The target is a dehydrogenase from Bacteroidota: MIRKVLTNYIEGRNNGDTARLSSAFHPQADLRSRDEKTGKLMIWPIADYISRFTPGAKINCTGKIISINIAGNAAQAKIKLYYPDKTYADYFNLLKIDEKWVIASKIFSIYPAHQ

The starting design is a 92-residue minibinder: MEKVPSLTIELTDRKSGDTALYMLSMADLEGVEKDKDGKVKAIRDKSGSVLPLTPEKLHKILNKHGVKIDLEKLINDYDVKVSYTESDDIFN

The predicted pose of the binder on its target:
């Protein structure tokens, strides 16, 4: 069940399938990172993040699920997103709400692609 | 790839100095008006209407985007800086 949610995230974003992407997240979720320019907390509400995707547009990125840890109705997961020139490390907090797993938050960082 | 106009709303807690940058996509935004320091003071919609970014307007924008901050707290507790960007570099 969690693996399907994470697959909807990866394939949804990489194929511009905004419905699949949206289905992975709780509507009140957000994305957070440390802004590289200012060092401050940067927050993307989920609807604002999803609106950045062009429906049907493919992204040259390979996503891999690295780990999933479940404790009752809470879980955490790690995904790596590999672009040709960079890699993102995504960390997810998931909750089981109304018998459905949803991503409640994502944090992430970027680092150079390995040679 | 189509760039999506975004407002960055920077909220700094006046007492602690803690700062958060909220990235809000504003698809119906035609442009902005800036003050001399480059701070966005008004937005222009598709009808050509110029809408000043009063605390009340900022509160409505933040709440519409799921950022729940009380209006009184927004006015009394935070320094607010607004900027405008069209970029896909933060696309993750």
């Amino acid at each position: 069940m969690i693996r399907k949610v994470l697959t909807n995230y990866i394939e949804g974003r990489n194929n511009g399938d905004t419905a699949r992407l949206s289905s992975a997240f709780h509507p009140q979720a957000d994305l957070r990172s440390r802004d590289e320019k200012t060092g401050k907390l940067m927050i993307w509400p989920i609807a604002d993040y999803i609106s950045r995707f062009t429906p049907g547009a493919k992204i040259n990125c390979t996503g891999k699920i690295i780990s999933i840890n479940i404790a009752g109705n809470a879980a955490q997961a790690k995904i790596k997103l590999y672009y040709p020139d960079k890699t993102y490390a995504d960390y997810f907090n998931l909750l089981k709400i109304d018998e459905k797993w949803v991503i409640a938050s994502k944090i992430f960082s970027i680092y150079p692609a390995h040679q | 790839m189509e760039k999506v106009p975004s407002l960055t709303i920077e909220l700094t807690d006046r007492k602690s100095g803690d700062t958060a940058l909220y990235m809000l996509s504003m698809a119906d935004l035609e442009g902005v008006e800036k003050d001399k320091d480059g701070k966005v003071k008004a937005i222009r919609d598709k009808s050509g209407s110029v809408l000043p970014l009063t605390p009340e307007k900022l509160h409505k924008i933040l709440n519409k985007h799921g950022v729940k901050i009380d209006l009184e707290k927004l006015i009394n507790d935070y320094d607010v800086k607004v900027s405008y960007t069209e970029s896909d570099d933060i696309f993750n």

The binder's second strand lies alongside a target strand, with binder Leu21 and Met23 making backbone hydrogen bonds to target Leu41 and Ile43. Their side chains rest on target Lys40, Met42 and Trp44. Nearby, a target helix presents Asp48, Ser51 and Arg52 to polar binder groups, and the binder's C-terminal tail reaches target Tyr88 and Phe108. All structures and binding outcomes here are computed, not measured.

## Variant 1

The Thr19Val/Leu21Thr/Met23Lys/Ser25Lys variant is predicted to be strongly detrimental. All four changes fall on the binder's pairing strand, at positions that previously touched target Lys40, Met42, Trp44 and Asp48. No reliable bound arrangement emerges, so there are no new contacts to interpret. The starting sequence remains the working design.

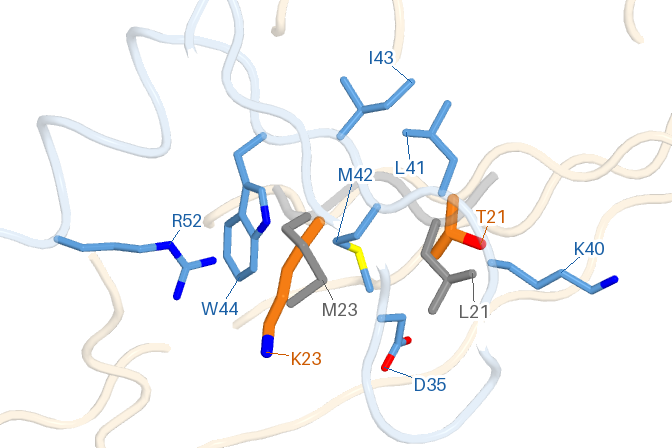
Leu21Thr and Met23Lys near target Lys40, Met42 and Trp44, with old side chains gray, new ones orange and target residues blue. In every panel, a dashed line is a polar contact in that particular model; a bond that most other predictions lack is treated as absent in the text.

## Variant 2

As a result of Leu21Met/Met23Ile, predicted affinity is essentially unchanged. Binder residue 21 still lies against target Lys40, residue 23 still covers target Met42 and Trp44, and the backbone pairing holds. These positions seem to tolerate some exchange among hydrophobic side chains, but neither change is kept.

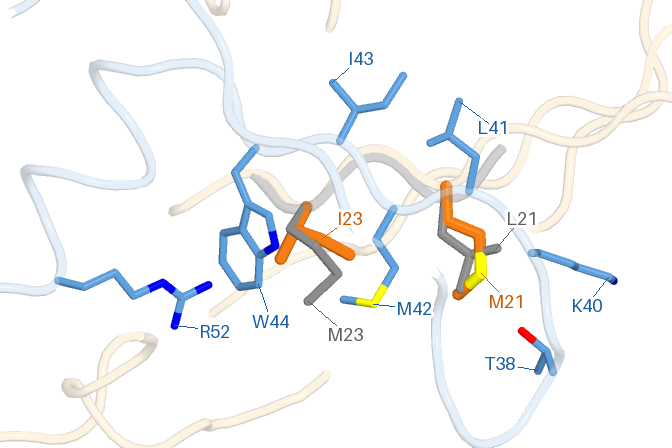
Leu21Met and Met23Ile beside target Lys40, Met42 and Trp44.

## Variant 3

Carrying Leu21Tyr/Ser25Leu/Asp88Asn, the binder is expected to attach much less firmly. The tyrosine reaches beyond target Lys40 to Thr38 and Met42. However, leucine cannot make the serine's side-chain hydrogen bonds to target Asp48 and Ser51, and binder residue 88 loses its faint touch on target Arg52. The missing polar bonds may outweigh the added packing.

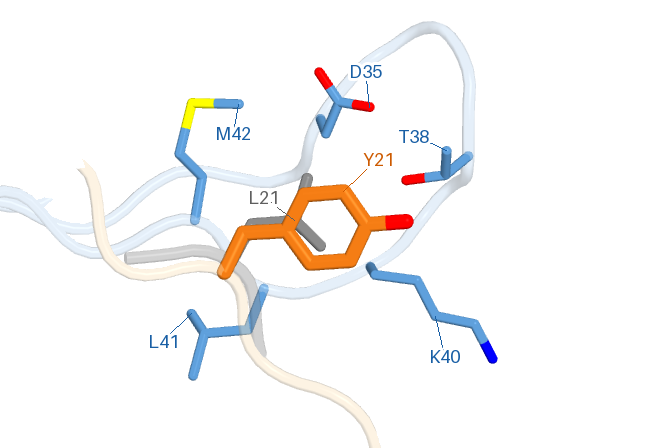
Leu21Tyr among target Thr38, Lys40 and Met42.

## Variant 4

For Glu2Met/Leu24Lys/Ser87Gly, the computed verdict is a large setback. The binder shifts: its residue 24 leaves target Pro45 for Met42, Ile43 and Trp44, and its Leu21 loses the backbone bond to target Leu41. Binder residue 87 also releases target Arg52. A disturbed strand alignment is a plausible cause.

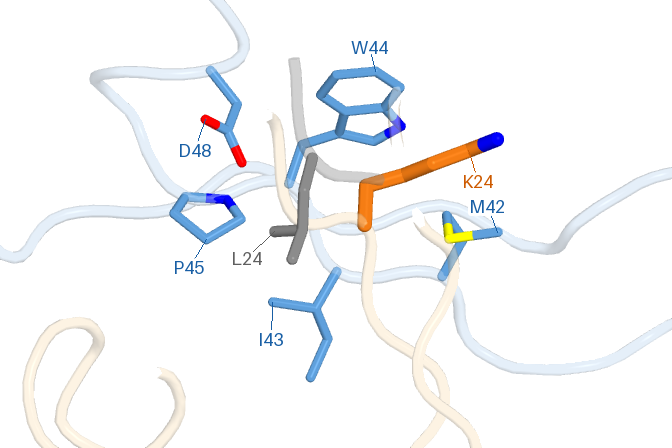
Leu24Lys with target Met42, Trp44 and Pro45.

## Variant 5

With Leu21Thr/Met23Lys, much of the predicted affinity is lost. Again the complex cannot be modelled with confidence, so this half of variant 1 is enough to do serious harm. A small polar residue and a charged one are probably poor substitutes for the hydrophobic cover over target Met42, Trp44 and the hydrocarbon stem of Lys40.

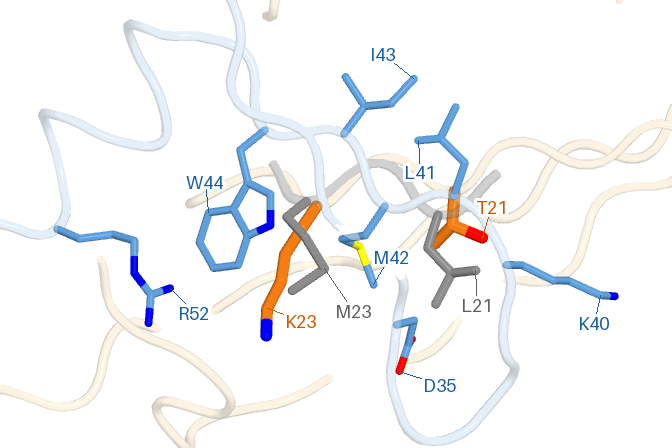
Leu21Thr and Met23Lys along target Lys40 to Trp44.

## Variant 6

Bearing Glu2Lys/Asp88Ser/Phe91Pro, the binder is predicted to hold more firmly. Binder Phe91 lay against target Arg52, Phe53 and Ile59, whereas the proline nestles among target Trp44, Tyr49 and Phe108. Proline stacks well on aromatic rings and may also steady the tail. Binder Lys2 gains a hydrogen bond to the target Ser51 backbone, and the binder Asp89 backbone gains one to target Arg52, so the credit cannot be assigned to one change. All three enter the working design.

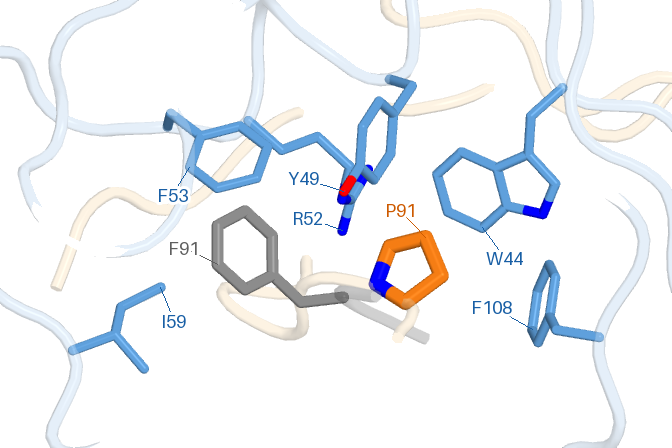
Phe91Pro amid target Trp44, Tyr49, Phe53 and Phe108.

## Variant 7

Ser6Gln/Thr19Lys/Asn92Trp is judged highly detrimental in the prediction. Binder residues 6 and 19 keep their partners. The tryptophan adds packing against target Trp44, Tyr49 and Ile110, but binder Pro91 leaves the first two for target Tyr83, and binder Asp89 loses its bond to target Arg52. The bulky ring appears to displace its neighbour.

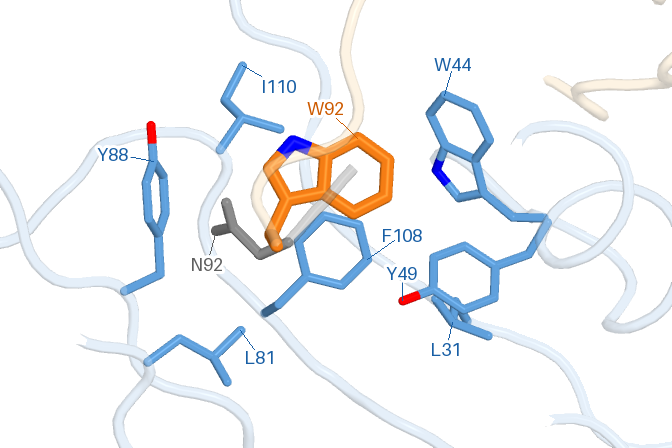
Asn92Trp with target Trp44, Tyr49, Tyr88 and Phe108.

## Variant 8

Following Lys2Arg/Val67Glu, modelled affinity falls. Arginine preserves the hydrogen bond to the target Ser51 backbone, while binder residue 67 gives up only a marginal contact with target Pro45. These small differences do not explain the decline.

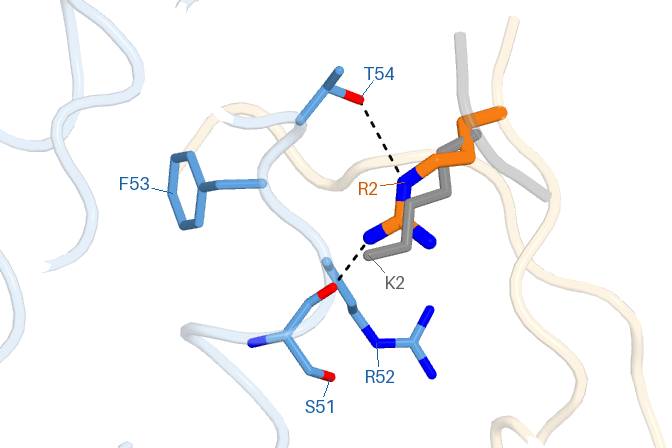
Lys2Arg near target Ser51 and Arg52.

## Variant 9

Carrying Val4Phe/Ile90Arg, the binder is expected to grip less firmly. Binder residue 4 stays against target Arg52. Binder Ile90 had leaned on target Arg52 and Phe53, but arginine only grazes the surface, and binder Pro91 loses target Phe108. A positive charge so near the target's arginine may loosen the tail.

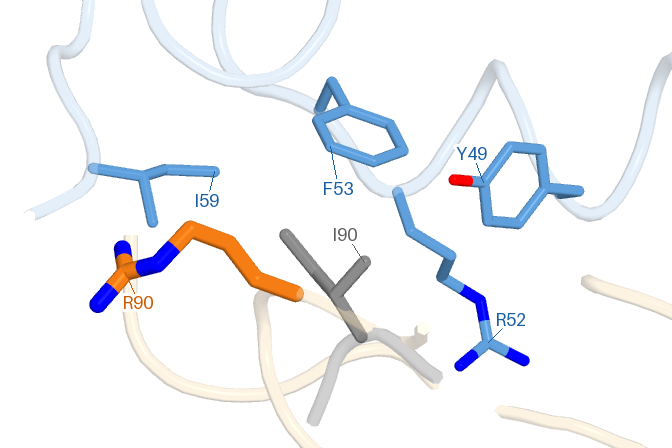
Ile90Arg beside target Arg52, Phe53 and Ile59.

## Variant 10

The prediction for Met23Pro/Ser88Gln/Asp89Gln/Pro91Ala is unfavorable. Proline has no backbone NH to donate, and binder residue 23 loses its pairing with target Ile43. The small alanine retains target Trp44 but not Tyr49 or Phe108, and binder residues 87 and 89 lose their backbone bonds to target Arg52. Any of these losses could contribute.

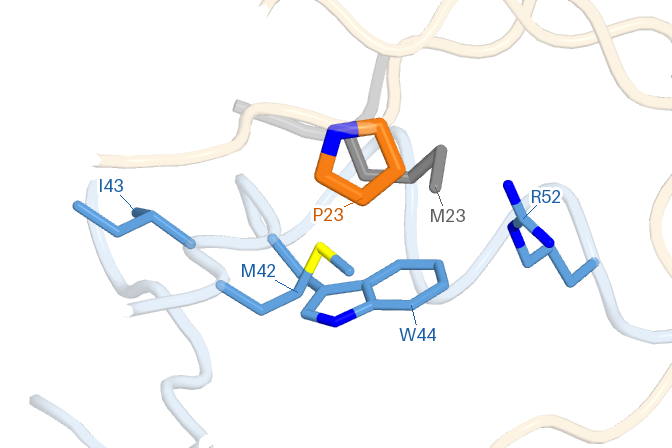
Met23Pro against target Met42, Ile43 and Trp44.

## Variant 11

As a result of Val4Ile/Ser6Thr/Leu21Met/Lys39Asn, predicted affinity is gained. The long, flexible methionine adds target Asp35 to existing contacts with Lys40 and Met42. Binder Ile4 and Thr6, both well suited to a strand, maintain the contacts with target Arg52, while binder residue 39 stays off the interface. New hydrogen bonds join binder Ser25 to target Arg52 and binder Asn92 to target Tyr83. The individual effects are unresolved, and all four changes are carried forward.

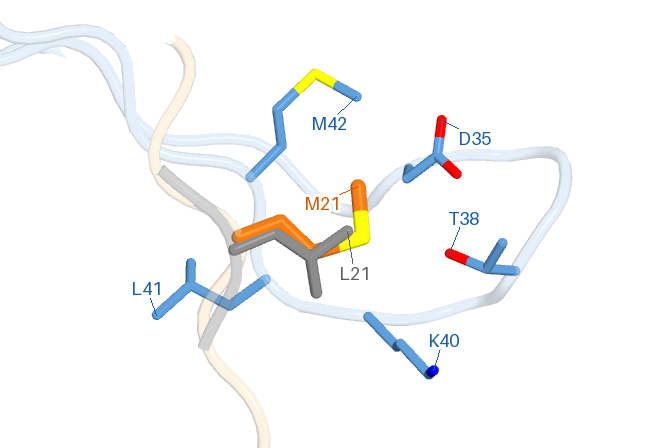
Leu21Met with target Asp35, Lys40 and Met42.

## Variant 12

With Met23Gln/Leu24Arg, the binder is modelled as attaching far more weakly. Both positions keep their contacts, and the arginine even adds a salt bridge to target Asp48, although binder Ser25 loses its bond to target Arg52. A polar amide over target Met42 and Trp44 may be costly, consistent with the variants that put lysine there.

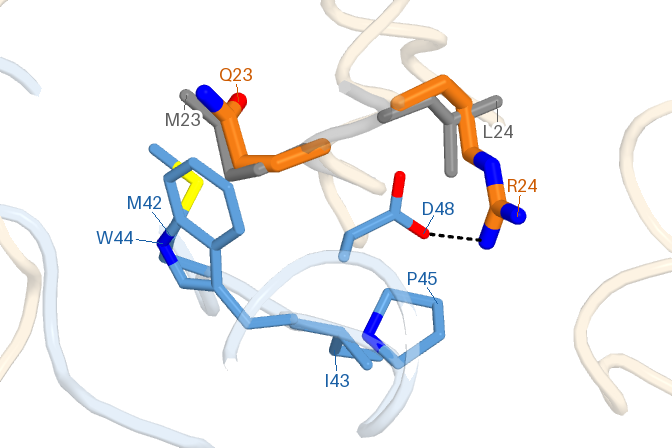
Met23Gln and Leu24Arg near target Met42, Trp44, Pro45 and Asp48.

## Variant 13

The Ile4Val/Glu10Asp/Ser25Asn/Asp89Arg variant is computed to be detrimental. Binder Glu10 forms a salt bridge with target Lys40, which the shorter aspartate apparently cannot reach. Binder Met21 also loses target Asp35. Asparagine preserves the serine's bonds and arginine adds contact with target Met42, but this seems insufficient compensation.

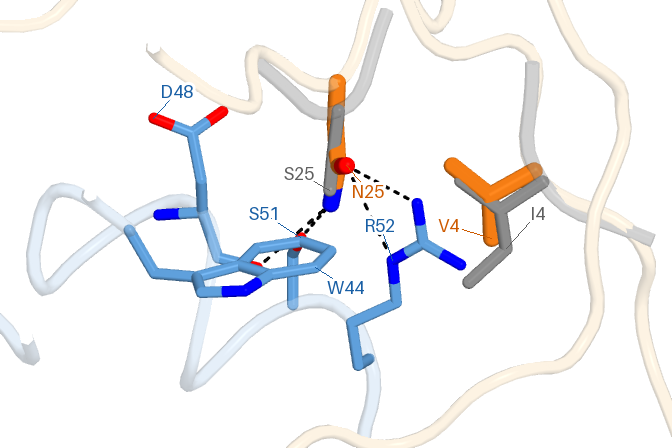
Ser25Asn and Ile4Val around target Asp48, Ser51 and Arg52.

## Variant 14

Through Ile4Val/Ser25Asp/Ser87Thr, the binder loses predicted affinity. The aspartate turns a hydrogen bond with target Arg52 into a salt bridge, but also sits close to the negative target Asp48. Binder residues 4 and 87 keep their contacts. Charge repulsion may be responsible, as may the smaller valine, shared with the previous variant.

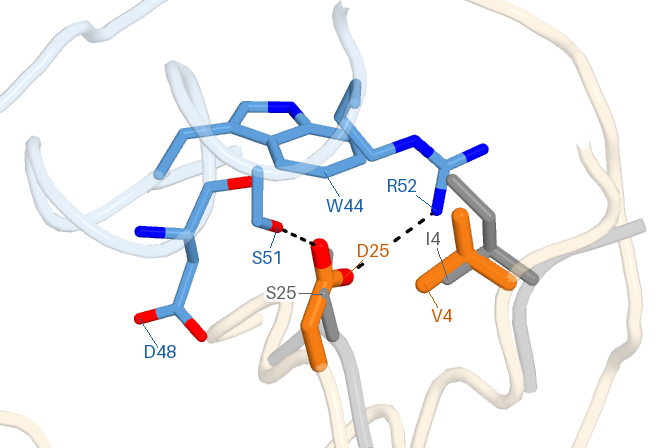
Ser25Asp and Ile4Val with target Asp48 and Arg52.

## Variant 15

Bearing Glu10Met/Thr19Ile, the binder is expected to hold less tightly. Isoleucine touches target Lys40 as threonine did, but uncharged methionine cannot keep the salt bridge, and binder Met21 slips off that lysine too. Together with variant 13, this suggests that glutamate at binder position 10 is useful.

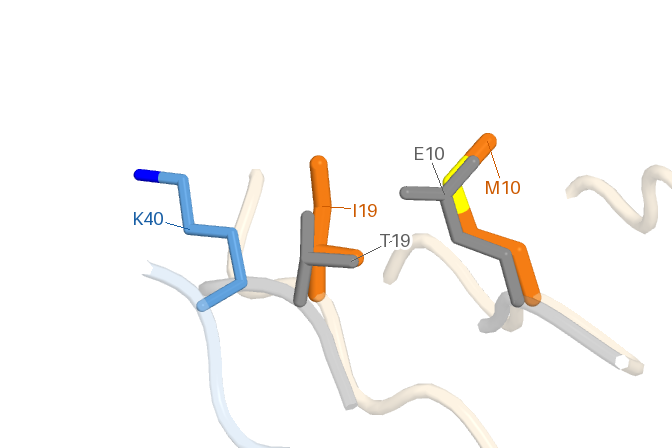
Thr19Ile and Glu10Met near target Lys40.

## Variant 16

For Tyr22Phe/Asp89Lys/Ile90Val/Asn92Tyr, the predicted effect is harmful. Phenylalanine still rests on target Ile43, but binder residues 89 and 90 largely withdraw from target Arg52. The terminal tyrosine loses the asparagine's hydrogen bonds to target Tyr49, Tyr83 and Asp90, along with its contact with Phe108. The less engaged tail is the likely cause.

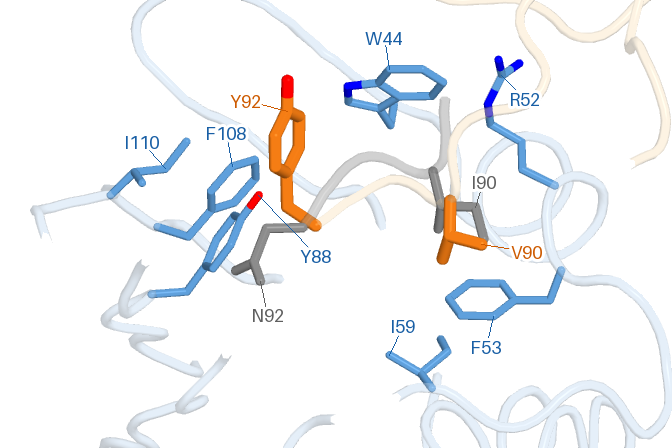
Asn92Tyr and Ile90Val with target Arg52, Phe53, Tyr88 and Phe108.

## Variant 17

After Met23Leu/Pro91Asp/Asn92Asp, computed affinity drops. Leucine preserves the strand contacts. Binder Asp91 abandons target Trp44, Tyr49 and Arg52 for Tyr88 and a salt bridge with Lys86. Binder Asp92 pairs with target Lys106 but faces a like charge in target Asp90, formerly a hydrogen-bond partner. The new ion pairs apparently do not repay these costs.

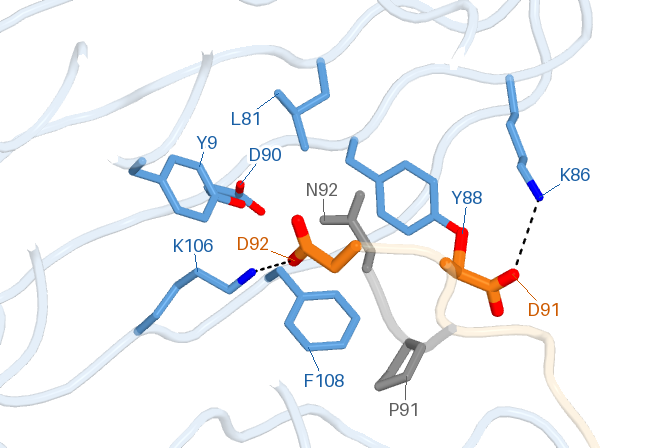
Pro91Asp and Asn92Asp among target Lys86, Tyr88, Asp90 and Lys106.

## Variant 18

Carrying Asp18Leu/Leu71Val, the binder is predicted to attach more firmly. Neither position makes lasting contact with the target, before or after. Binder Thr19 gains a backbone bond to target Leu41, extending the strand pairing, while binder Met21 loses target Asp35. Leucine favors strands more than aspartate does, which could help indirectly, but the valine in the binder's second helix may matter too. Both changes join the working design.

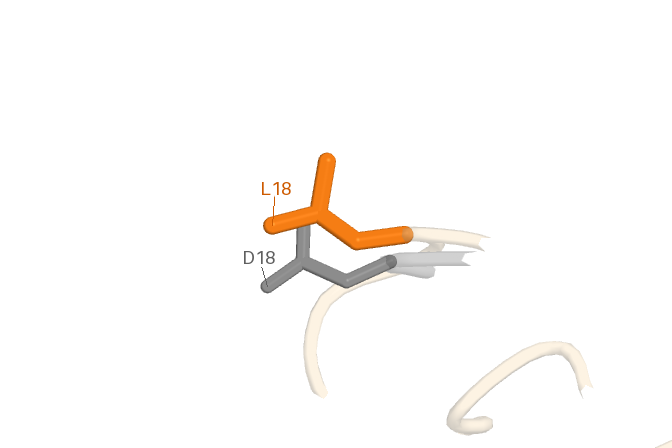
Asp18Leu, with no target residue close enough to show.

## Variant 19

Met21Leu/Asp89Leu/Asn92Glu is modelled as detrimental. The glutamate gains a salt bridge to target Arg13 but loses hydrogen bonds to target Tyr49 and Asp90. Binder Leu89 adds contact with target Trp44, while binder residue 21 trades target Met42 for Asp35, and the new backbone bond of binder Thr19 disappears. Losses in either strand or tail could account for the result.

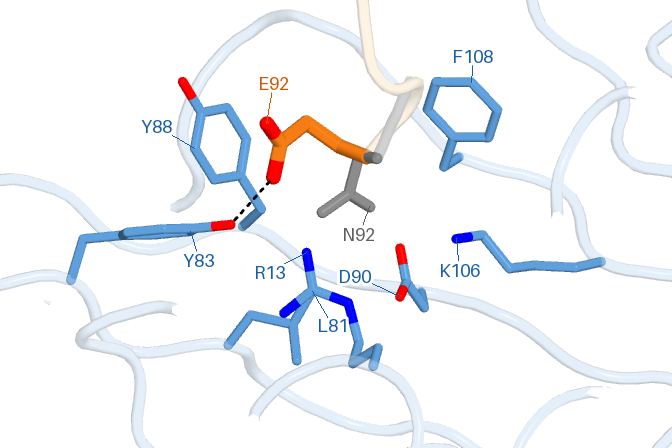
Asn92Glu near target Arg13, Tyr83, Asp90 and Lys106.

## The resulting design

The best design combines the changes of variants 6, 11 and 18 and is predicted to bind far better than the start, with a confidently modelled interface.

Its sequence is: MKKIPTLTIELTDRKSGLTAMYMLSMADLEGVEKDKDGNVKAIRDKSGSVLPLTPEKLHKILNKHGVKIDVEKLINDYDVKVSYTESSDIPN

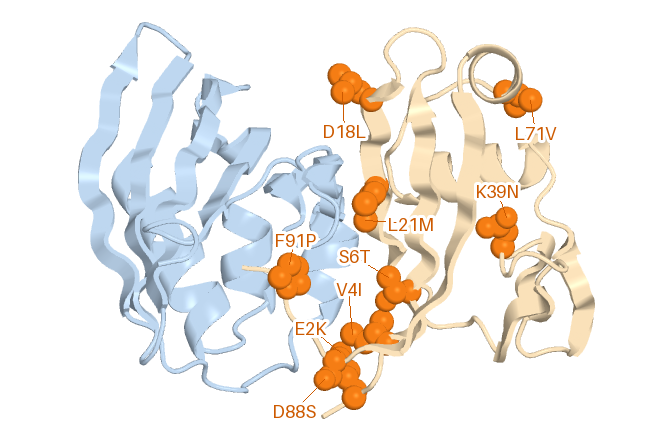
The final complex, with the target pale blue, the binder pale orange and side chains that differ from the start as orange spheres.

The predictions favor a binder strand whose residues 19, 21 and 23 pair with the backbone of target Leu41 and Ile43. Positions 21 and 23 suit hydrophobic side chains such as methionine, covering target Lys40, Met42 and Trp44, with binder Glu10 supplying the lysine's countercharge. At the target helix, they favor a small, neutral hydrogen-bonding residue like binder Ser25, with binder Ile4 and Thr6 against target Arg52. In the binder's tail, they favor hydrophobic Ile90, compact Pro91 against the target's aromatic rings, and Asn92, whose amide can bond to target Tyr83 and Asp90.

Since changes were made in groups, these preferences are inferences. The predictions argue against polar residues or proline at binder position 23, acids beside target Asp48 or Asp90, and large rings at binder position 92. They also discourage chasing an extra salt bridge or contact at the expense of the strand pairing or the seating of the tail.